Editing a nanobody against a DUF4412 protein

Our starting design is a nanobody, modelled against a DUF4412 domain-containing protein from Xanthomonadales.

Target sequence: MIFARSRAALPRLVFAAALLVSGTALAGPKEDMLALSKKFLALRSYHVTMISSDKRVPKTEMDFVAPDRYRMDSPPMGAQYMIGDTMYMTVDGRTMRIPMPKGMVSQWREPTRVFREVNALQIEALGTEAVNGKPAKKYRFAQSGAQATSTLMWVGADGYPIKMETSGGAGKRAYTMTMFYSRFNDPSIKIDIPK

Starting nanobody, numbered sequentially rather than by an antibody scheme: QVQLVESGGGSVQPGESLRLSCQASGRFFGILFMAWYRQAPGKQRELVARILYDGSTVYGDSAWGRFTISRDNTRNTVYLQMTSLNVEDTAVYYCNGFFLSSRYPFYVEDYWGRGTQVTVSS

Folding the sequences together gives this model.
């Protein structure tokens, strides 16, 4: 452990990736994902509900407002904000302002990085499947190596990801995190620095 | 998961000094801050000192001017140097840390050590 940054094993695409697609019928799955990445990075706002298979991790609600504002609500911690290079959270009943390393959060949305990560994926189209009663195109992403993970993504008719599911680990350490995306470009989503 | 282990507690006389240590181990993406809290019998747990990622510090009222929090990033350790101890400082001292999860994006986890007893008596 270090007071400096620890290198996390979690796939960074979980943070940045909601990738992709309005490809033509002629585009391959990777071209579909690259196109979706561009569209997603252009979003002004969205909402995410995150659900972990680990029952110790509470259901988390997240809002995003471009270019760099995030609000997460994860009981019992209450609302946590990442705005620019600063985290805000309540500790002992008071709002704390916690500086973070420059660029730590913004790297998740850096376009060159995002496209490099998509280009390194093995991507398989899995056809169409319903999500909450609406048809969605399903894709599988696999990363091999020391930190193998598997990610499923469902892309709605408007070309945005509506569900993602990442699985990793083995045996008793197996985990799944499911994310539901909604409220794309919803102007009612606002994130202000907490008082 | 993260483990926090305190050491350095003990019995001392008024006016003496002690240095507490807390070593963190385990898997995490990053540390937001580390802190010392204390709880005397029949009292609520109170903040003693906190050191943030950037090295800035916050002290509780009871620690002001007498205690110093510091860290050694190479040993994953935070320290509390306590001077001019008095009987009111008798308490269990707990290490606390807030960590960015290595498994779940944006998820913050807090961890507590088991505590180390500090007793000041003549």
């Amino acid at each position: 452990m270090i007071f400096a940054r620890s290198r996390a094993a979690l796939p960074r695409l979980v943070f940045a990736a909601a990738l992709l697609v309005s490809g033509t019928a002629l585009a391959g799955p990777k071209e579909d994902m690259l196109a979706l990445s561009k569209k997603f990075l252009a979003l002004r706002s969205y909402h995410v509900t995150m659900i972990s298979s680990d029952k110790r991790v509470p259901k988390t609600e997240m809002d995003f407002v471009a270019p760099d504002r995030y609000r997460m609500d994860s009981p019992p911690m209450g609302a946590q904000y990442m705005i620019g290079d600063t985290m805000y959270m309540t500790v002992d009943g008071r709002t704390m302002r916690i500086p973070m390393p420059k660029g730590m959060v913004s790297q998740w949305r850096e376009p060159t990085r995002v496209f490099r990560e998509v280009n390194a994926l093995q991507i398989e189209a899995l056809g169409t499947e319903a999500v909450n009663g609406k048809p969605a195109k399903k894709y599988r992403f696999a990363q091999s190596g020391a930190q193998a993970t598997s990610t499923l993504m469902w892309v709605g008719a408007d070309g945005y990801p509506i569900k993602m599911e990442t699985s990793g680990g083995a045996g008793k350490r197996a985990y799944t995190m499911t994310m539901f995306y909604s409220r794309f470009n919803d102007p009612s989503i606002k994130i202000d620095i907490p008082k | 998961q993260v483990q926090l282990v305190e050491s350095g507690g003990g019995s001392v006389q008024p006016g003496e000094s002690l240095r507490l240590s807390c070593q963190a181990s385990g898997r995490f993406f990053g540390i937001l801050f580390m802190a010392w809290y204390r709880q005397a019998p029949g009292k609520q747990r109170e903040l003693v000192a906190r050191i943030l990622y950037d090295g800035s510090t916050v002290y509780g009222d009871s620690a002001w001017g007498r205690f110093t929090i510091s860290r050694d990033n190479t040993r994953n350790t935070v320290y509390l140097q306590m001077t001019s101890l008095n009987v009111e400082d008798t308490a269990v001292y707990y290490c606390n840390g807030f960590f960015l999860s290595s498994r779940y994006p944006f998820y913050v986890e807090d961890y507590w050590g088991r505590g180390t007893q500090v007793t000041v008596s003549s």

The binder's CDR3 lies across the target's methionine-rich strands, while CDR1 and CDR2 cover the stretch around the target's Met96 and Ile98. Every structure here, and every verdict on whether binding improves, declines or holds, comes from computation rather than measurement. Each round edits the baseline, the best design so far.

We begin with F98H and Y104H, which are predicted to be strongly deleterious. In CDR3, Phe98 rests on the target's Met77 and Met89, and Tyr104 hydrogen-bonds to its Ser52 and Asp54. The variant cannot be placed reliably, though a polar histidine may suit the methionines poorly.

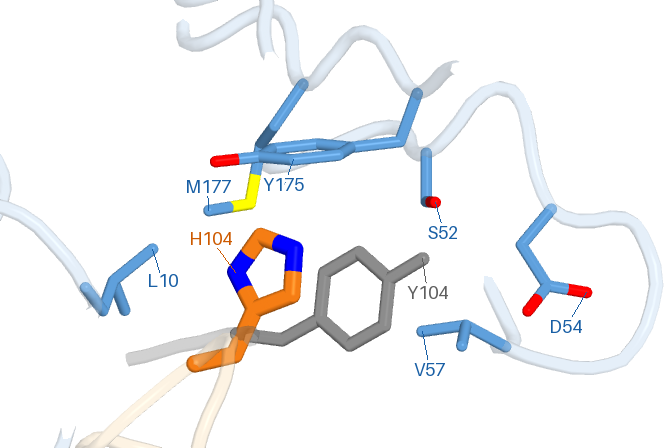
Y104H overlaid on the earlier pose near target Ser52, Asp54 and Val57, with the old side chain gray, the new orange and the target blue. Only one of the repeated predictions is pictured each time, with dashes for its possible hydrogen bonds; some don't hold up in repeat predictions, and the text doesn't count them.

With I31F and Y104M, the design is predicted to bind far more weakly. Ile31, in CDR1, touched the target's Met1. No dependable pose emerges, but methionine cannot reproduce the hydrogen bonds of Tyr104, which may contribute.

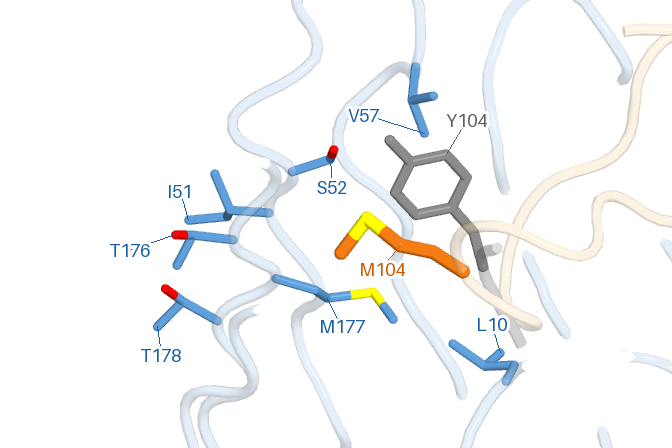
Y104M overlaid on the earlier pose near target Ser52, Val57 and Met177.

Y104T with P105D is predicted to be severely deleterious. Threonine shortens the reach of position 104, and aspartate brings charge where proline met the target's Val14, Phe15 and Met177. Either could hurt, and the new placement is uncertain.

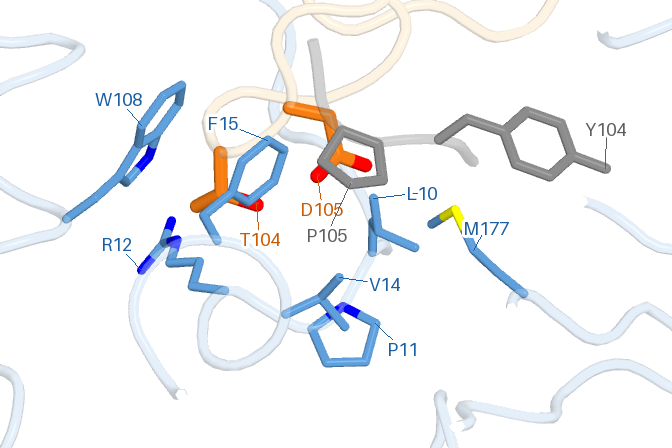
Y104T and P105D overlaid on the earlier pose near target Val14, Phe15 and Met177.

Next come I31T, S102I and V108L, predicted to bind much more weakly. Val108, in CDR3, sat among the target's Met77, Gln80, Met87 and Met89, where leucine might be crowded. Without a trustworthy pose, that remains a guess.

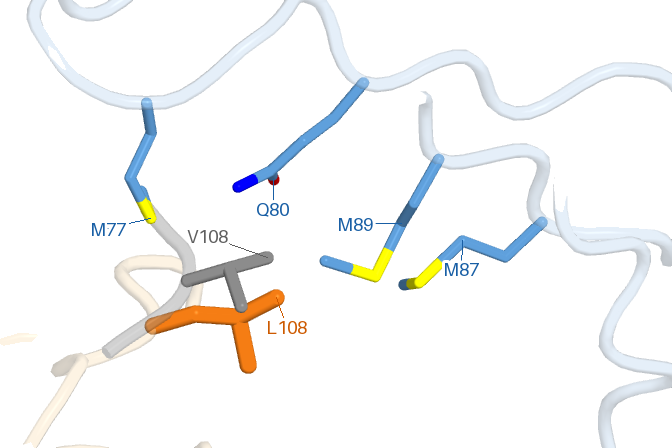
V108L beside target Met77, Gln80, Met87 and Met89.

Round five brings F29N, S101D and F106Y, and the design is predicted to bind more tightly. Ser101 had no regular partner, whereas Asp101 forms a salt bridge with the target's Arg56. Position 106 moves from the target's Phe15 and Trp108 toward Met50, Val57 and Thr60, whose partly polar surface may suit tyrosine. In CDR1, Asn29 gives up the target's Met104 and only grazes the region around Ser6. The edits share the credit and enter the baseline together.

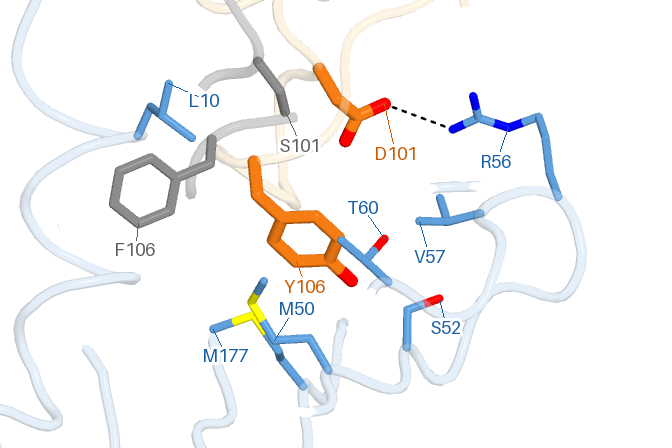
F106Y and S101D with target Met50, Arg56, Val57 and Thr60.

Y53S, Y106F and Y107L are predicted to be deleterious. In CDR2, Ser53 trades contact with the target's Ile2, Met100 and Pro101 for a hydrogen bond to its Pro99 backbone. Phe106 returns toward the target's Phe15, and Leu107 keeps Val57 but loses Pro58. The binder shifts and the Asp101 salt bridge breaks, plausibly adding to the cost.

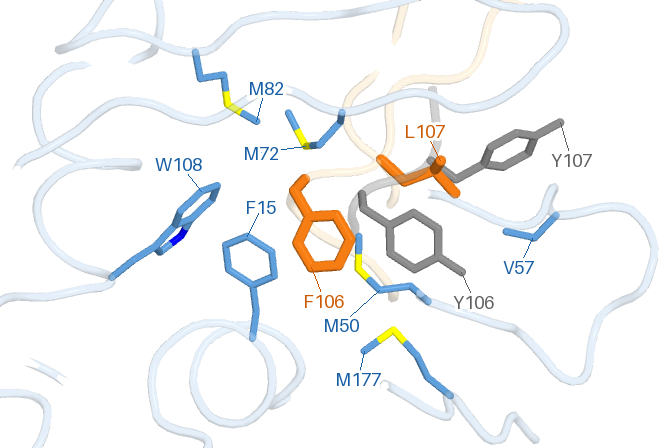
Y106F and Y107L with target Phe15, Met50, Val57 and Trp108.

After G30R and Y104G, the design is predicted to bind far more weakly. Arg30 reaches the target's Pro101, but glycine abandons the tyrosine's contacts around the target's Ser52, Val57 and Met177. The binder sits differently, suggesting that a ring at 104 helps anchor it.

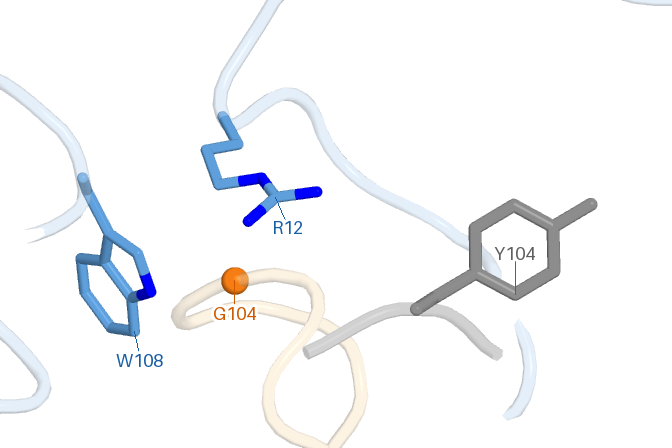
Y104G near target Arg12 and Trp108, with the old binder overlaid on the new pose.

The pair R50Y and P105W is predicted to bind more weakly. Tyr50, in CDR2, keeps the target's Met96 but cannot make arginine's salt bridge to Asp92, and framework Tyr37 loses that aspartate too. Trp105 exchanges the target's Ala9 and Leu13 for Pro11. The abandoned acid is a plausible cause.

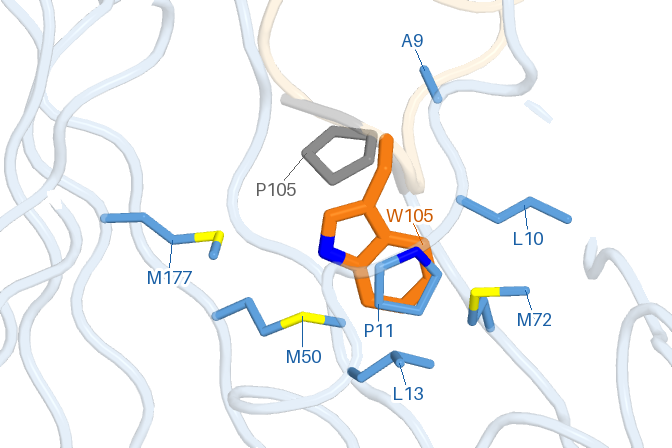
P105W beside target Ala9, Leu10, Pro11 and Leu13.

F33M with Y104H is predicted to be beneficial. Met33, in CDR1, keeps the target's Met96 and Ile98 while releasing Val91. His104 retains a ring against the target's Val57 and hydrogen-bonds to Ser52, and Arg103 gains a bond to the target's Arg173 backbone. Both edits are carried forward. Since Y104H also appeared in round one, suspicion there falls on F98H, although the background differs.

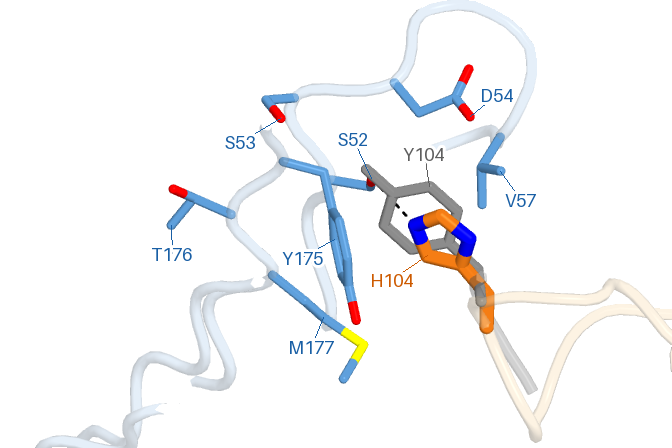
Y104H with target Ser52, Asp54 and Val57.

Now F98H and H104N are predicted to be strongly deleterious. His98 keeps the target's Met89 but loses Val91, and Asn104 hydrogen-bonds to the target's Thr60 instead of Ser52. The Asp101 salt bridge also disappears. Hydrogen bonding alone seems insufficient at 104, though F98H clouds that reading.

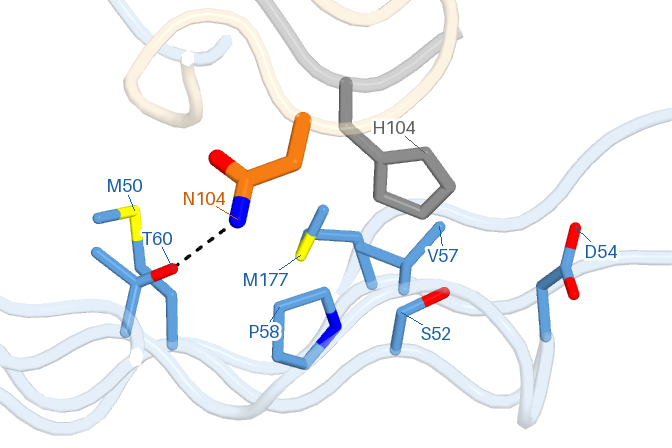
H104N with target Ser52, Val57, Thr60 and Met177.

Combining N29F, F98Y and H104Y gives a design predicted to bind more weakly. Phe29 regains the target's Met104 but loses a backbone hydrogen bond to Ser6. Tyr98 keeps the target's Met89 and Val91, and Tyr104 still bonds to Ser52. So much survives that the contacts offer no clear explanation.

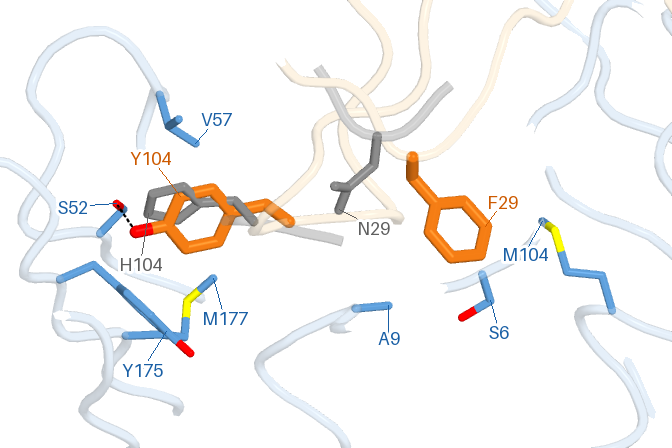
H104Y and N29F with target Ser6, Ser52, Val57 and Met104.

Y53W and F98L are predicted to be heavily deleterious. Trp53 keeps the target's Met100 and Pro101 and adds a bond to its Pro99 backbone, while Leu98 keeps Met89 and Val91. The damage may be indirect, since Met33 loses the target's Ile98, Leu52 loses Met96, and Tyr37 loses its bond to Asp92.

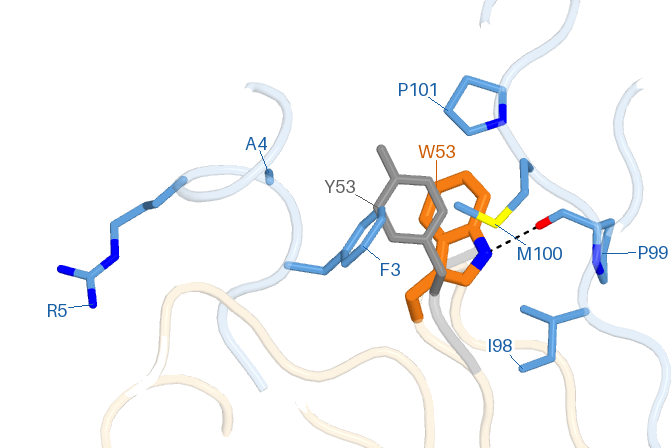
Y53W with target Phe3, Pro99, Met100 and Pro101.

With Y53H and F98P, the binder is predicted to bind much more weakly. His53 still meets the target's Met100 and Pro101, but Pro98 loses Val91. The binder shifts and Leu32 leaves the target's Ile98. Proline removes the aromatic ring and may distort the base of CDR3.

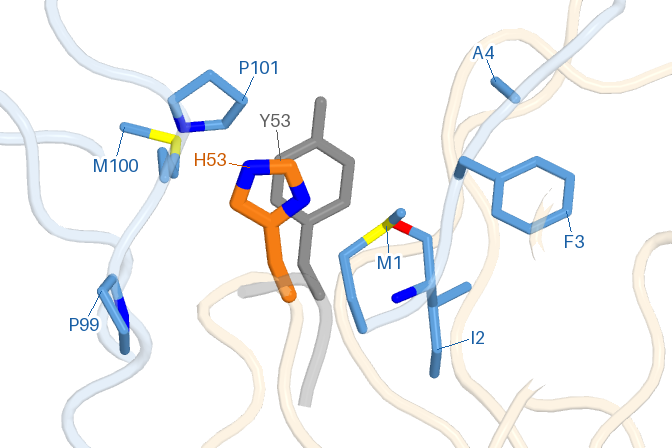
Y53H with target Met1, Met100 and Pro101.

Round fourteen, R50L with Y107L, is predicted to bind far more weakly. Arg50 lay against the target's Met96, and Tyr107 against Val57 and Pro58. No convincing complex forms. Leucine may cover those surfaces less well than a long arginine or a broad ring.

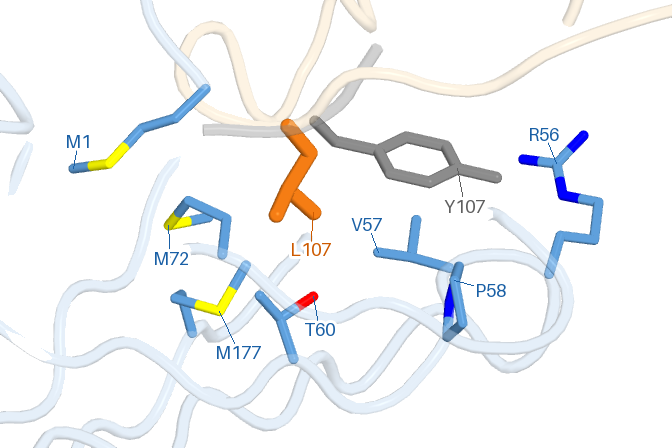
Y107L near target Arg56, Val57 and Pro58.

For G30D and S102D, the design is predicted to bind more tightly. Ser102 had no lasting contact, while Asp102 forms a salt bridge with the target's Arg173, perhaps offsetting the binder's Arg103, now close to that same positive charge. Asp30 only brushes the target's Ser6 and Arg7. The bridge is the likelier explanation, though untested alone, and both edits join the baseline.

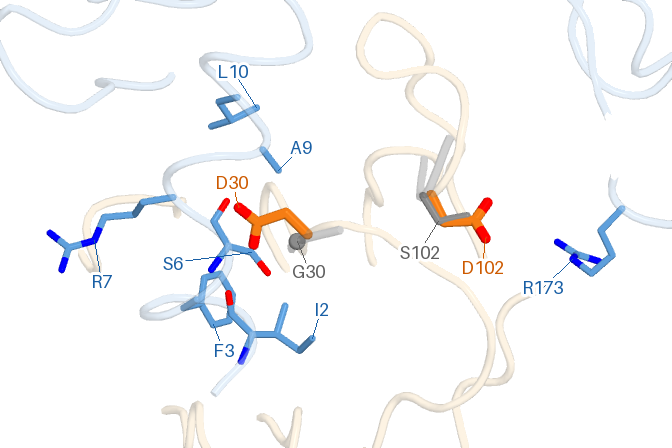
G30D and S102D with target Ser6, Arg7 and Arg173.

F98S and R103K are predicted to be severely deleterious. Serine is too small to replace phenylalanine against the target's Met77, Met89 and Val91, and lysine may not reproduce arginine's bond to the target's Arg173 backbone. These are inferences, as the variant has no reliable placement.

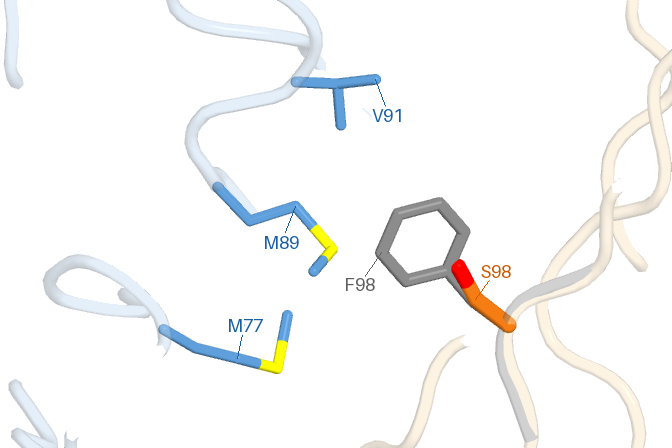
F98S overlaid on the earlier pose beside target Met77, Met89 and Val91.

The edits M33W, P105E and Y107E leave a design predicted to bind much more weakly. Tryptophan adds bulk beside the target's Met96 and Ile98, and the glutamates bring charge toward its nonpolar Leu13, Val57 and Pro58. Any could contribute, and the pose is unresolved.

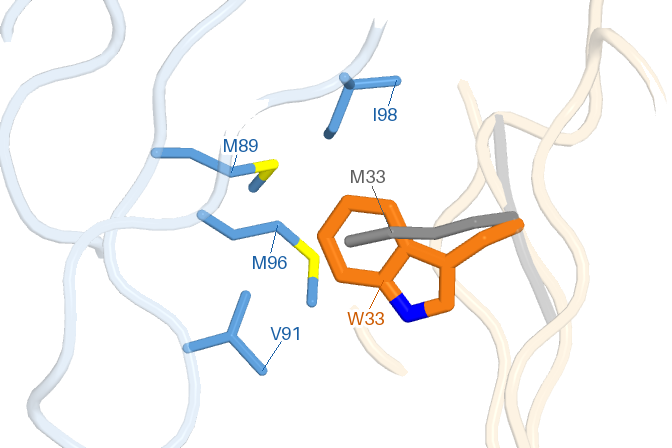
M33W overlaid on the earlier pose near target Val91, Met96 and Ile98.

I31H with Y107M is predicted to be strongly deleterious. Position 31 has no stable partner before or after, whereas Met107 leaves the target's Val57 and Pro58 for Met72. The binder shifts and Phe98 loses the target's Val91, suggesting that the tyrosine helps seat CDR3.

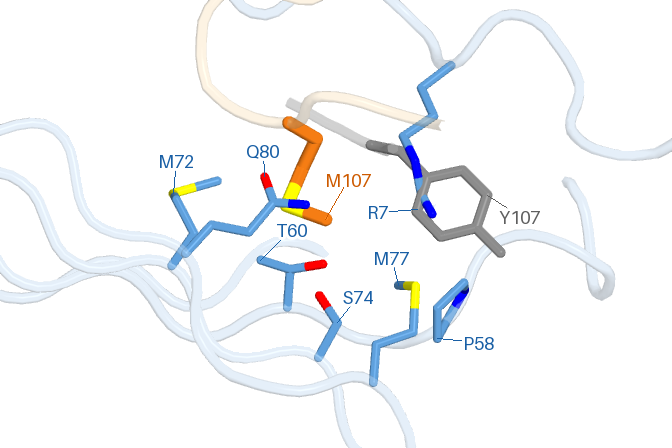
Y107M with target Pro58, Thr60 and Met72.

The overall best comes from round fifteen and carries F29N, G30D, F33M, S101D, S102D, Y104H and F106Y. It has a confidently modelled interface and is predicted to bind far more tightly than the start.

Final sequence: QVQLVESGGGSVQPGESLRLSCQASGRFNDILMMAWYRQAPGKQRELVARILYDGSTVYGDSAWGRFTISRDNTRNTVYLQMTSLNVEDTAVYYCNGFFLDDRHPYYVEDYWGRGTQVTVSS

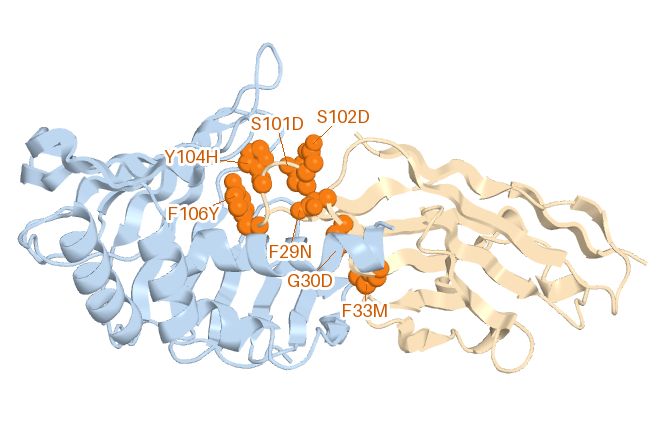
The final complex, with the target pale blue, the binder pale orange and the changed side chains as orange spheres.

So what does this target want? The predictions favor nonpolar cover for its methionine-rich surface, with Phe98 over the target's Met77, Met89 and Val91, and Leu32 and Met33 against its Ile98. They favor rings along CDR3: His104 bonding to the target's Ser52, Tyr106 against Met50 and Thr60, and Tyr107 against Val57 and Pro58. Tyr53 likewise covers the target's Met100 and Pro101. Around these, they favor complementary charge, with Asp101 and Asp102 facing the target's Arg56 and Arg173, and Arg50, aided by Tyr37, facing its Asp92.

The predictions disfavor replacing Phe98, Tyr107, Tyr53, Arg50 or Pro105, removing the ring at 104, and bringing acids onto nonpolar patches. Because the edits always came in groups, these preferences are firmer for the combinations than for any single residue.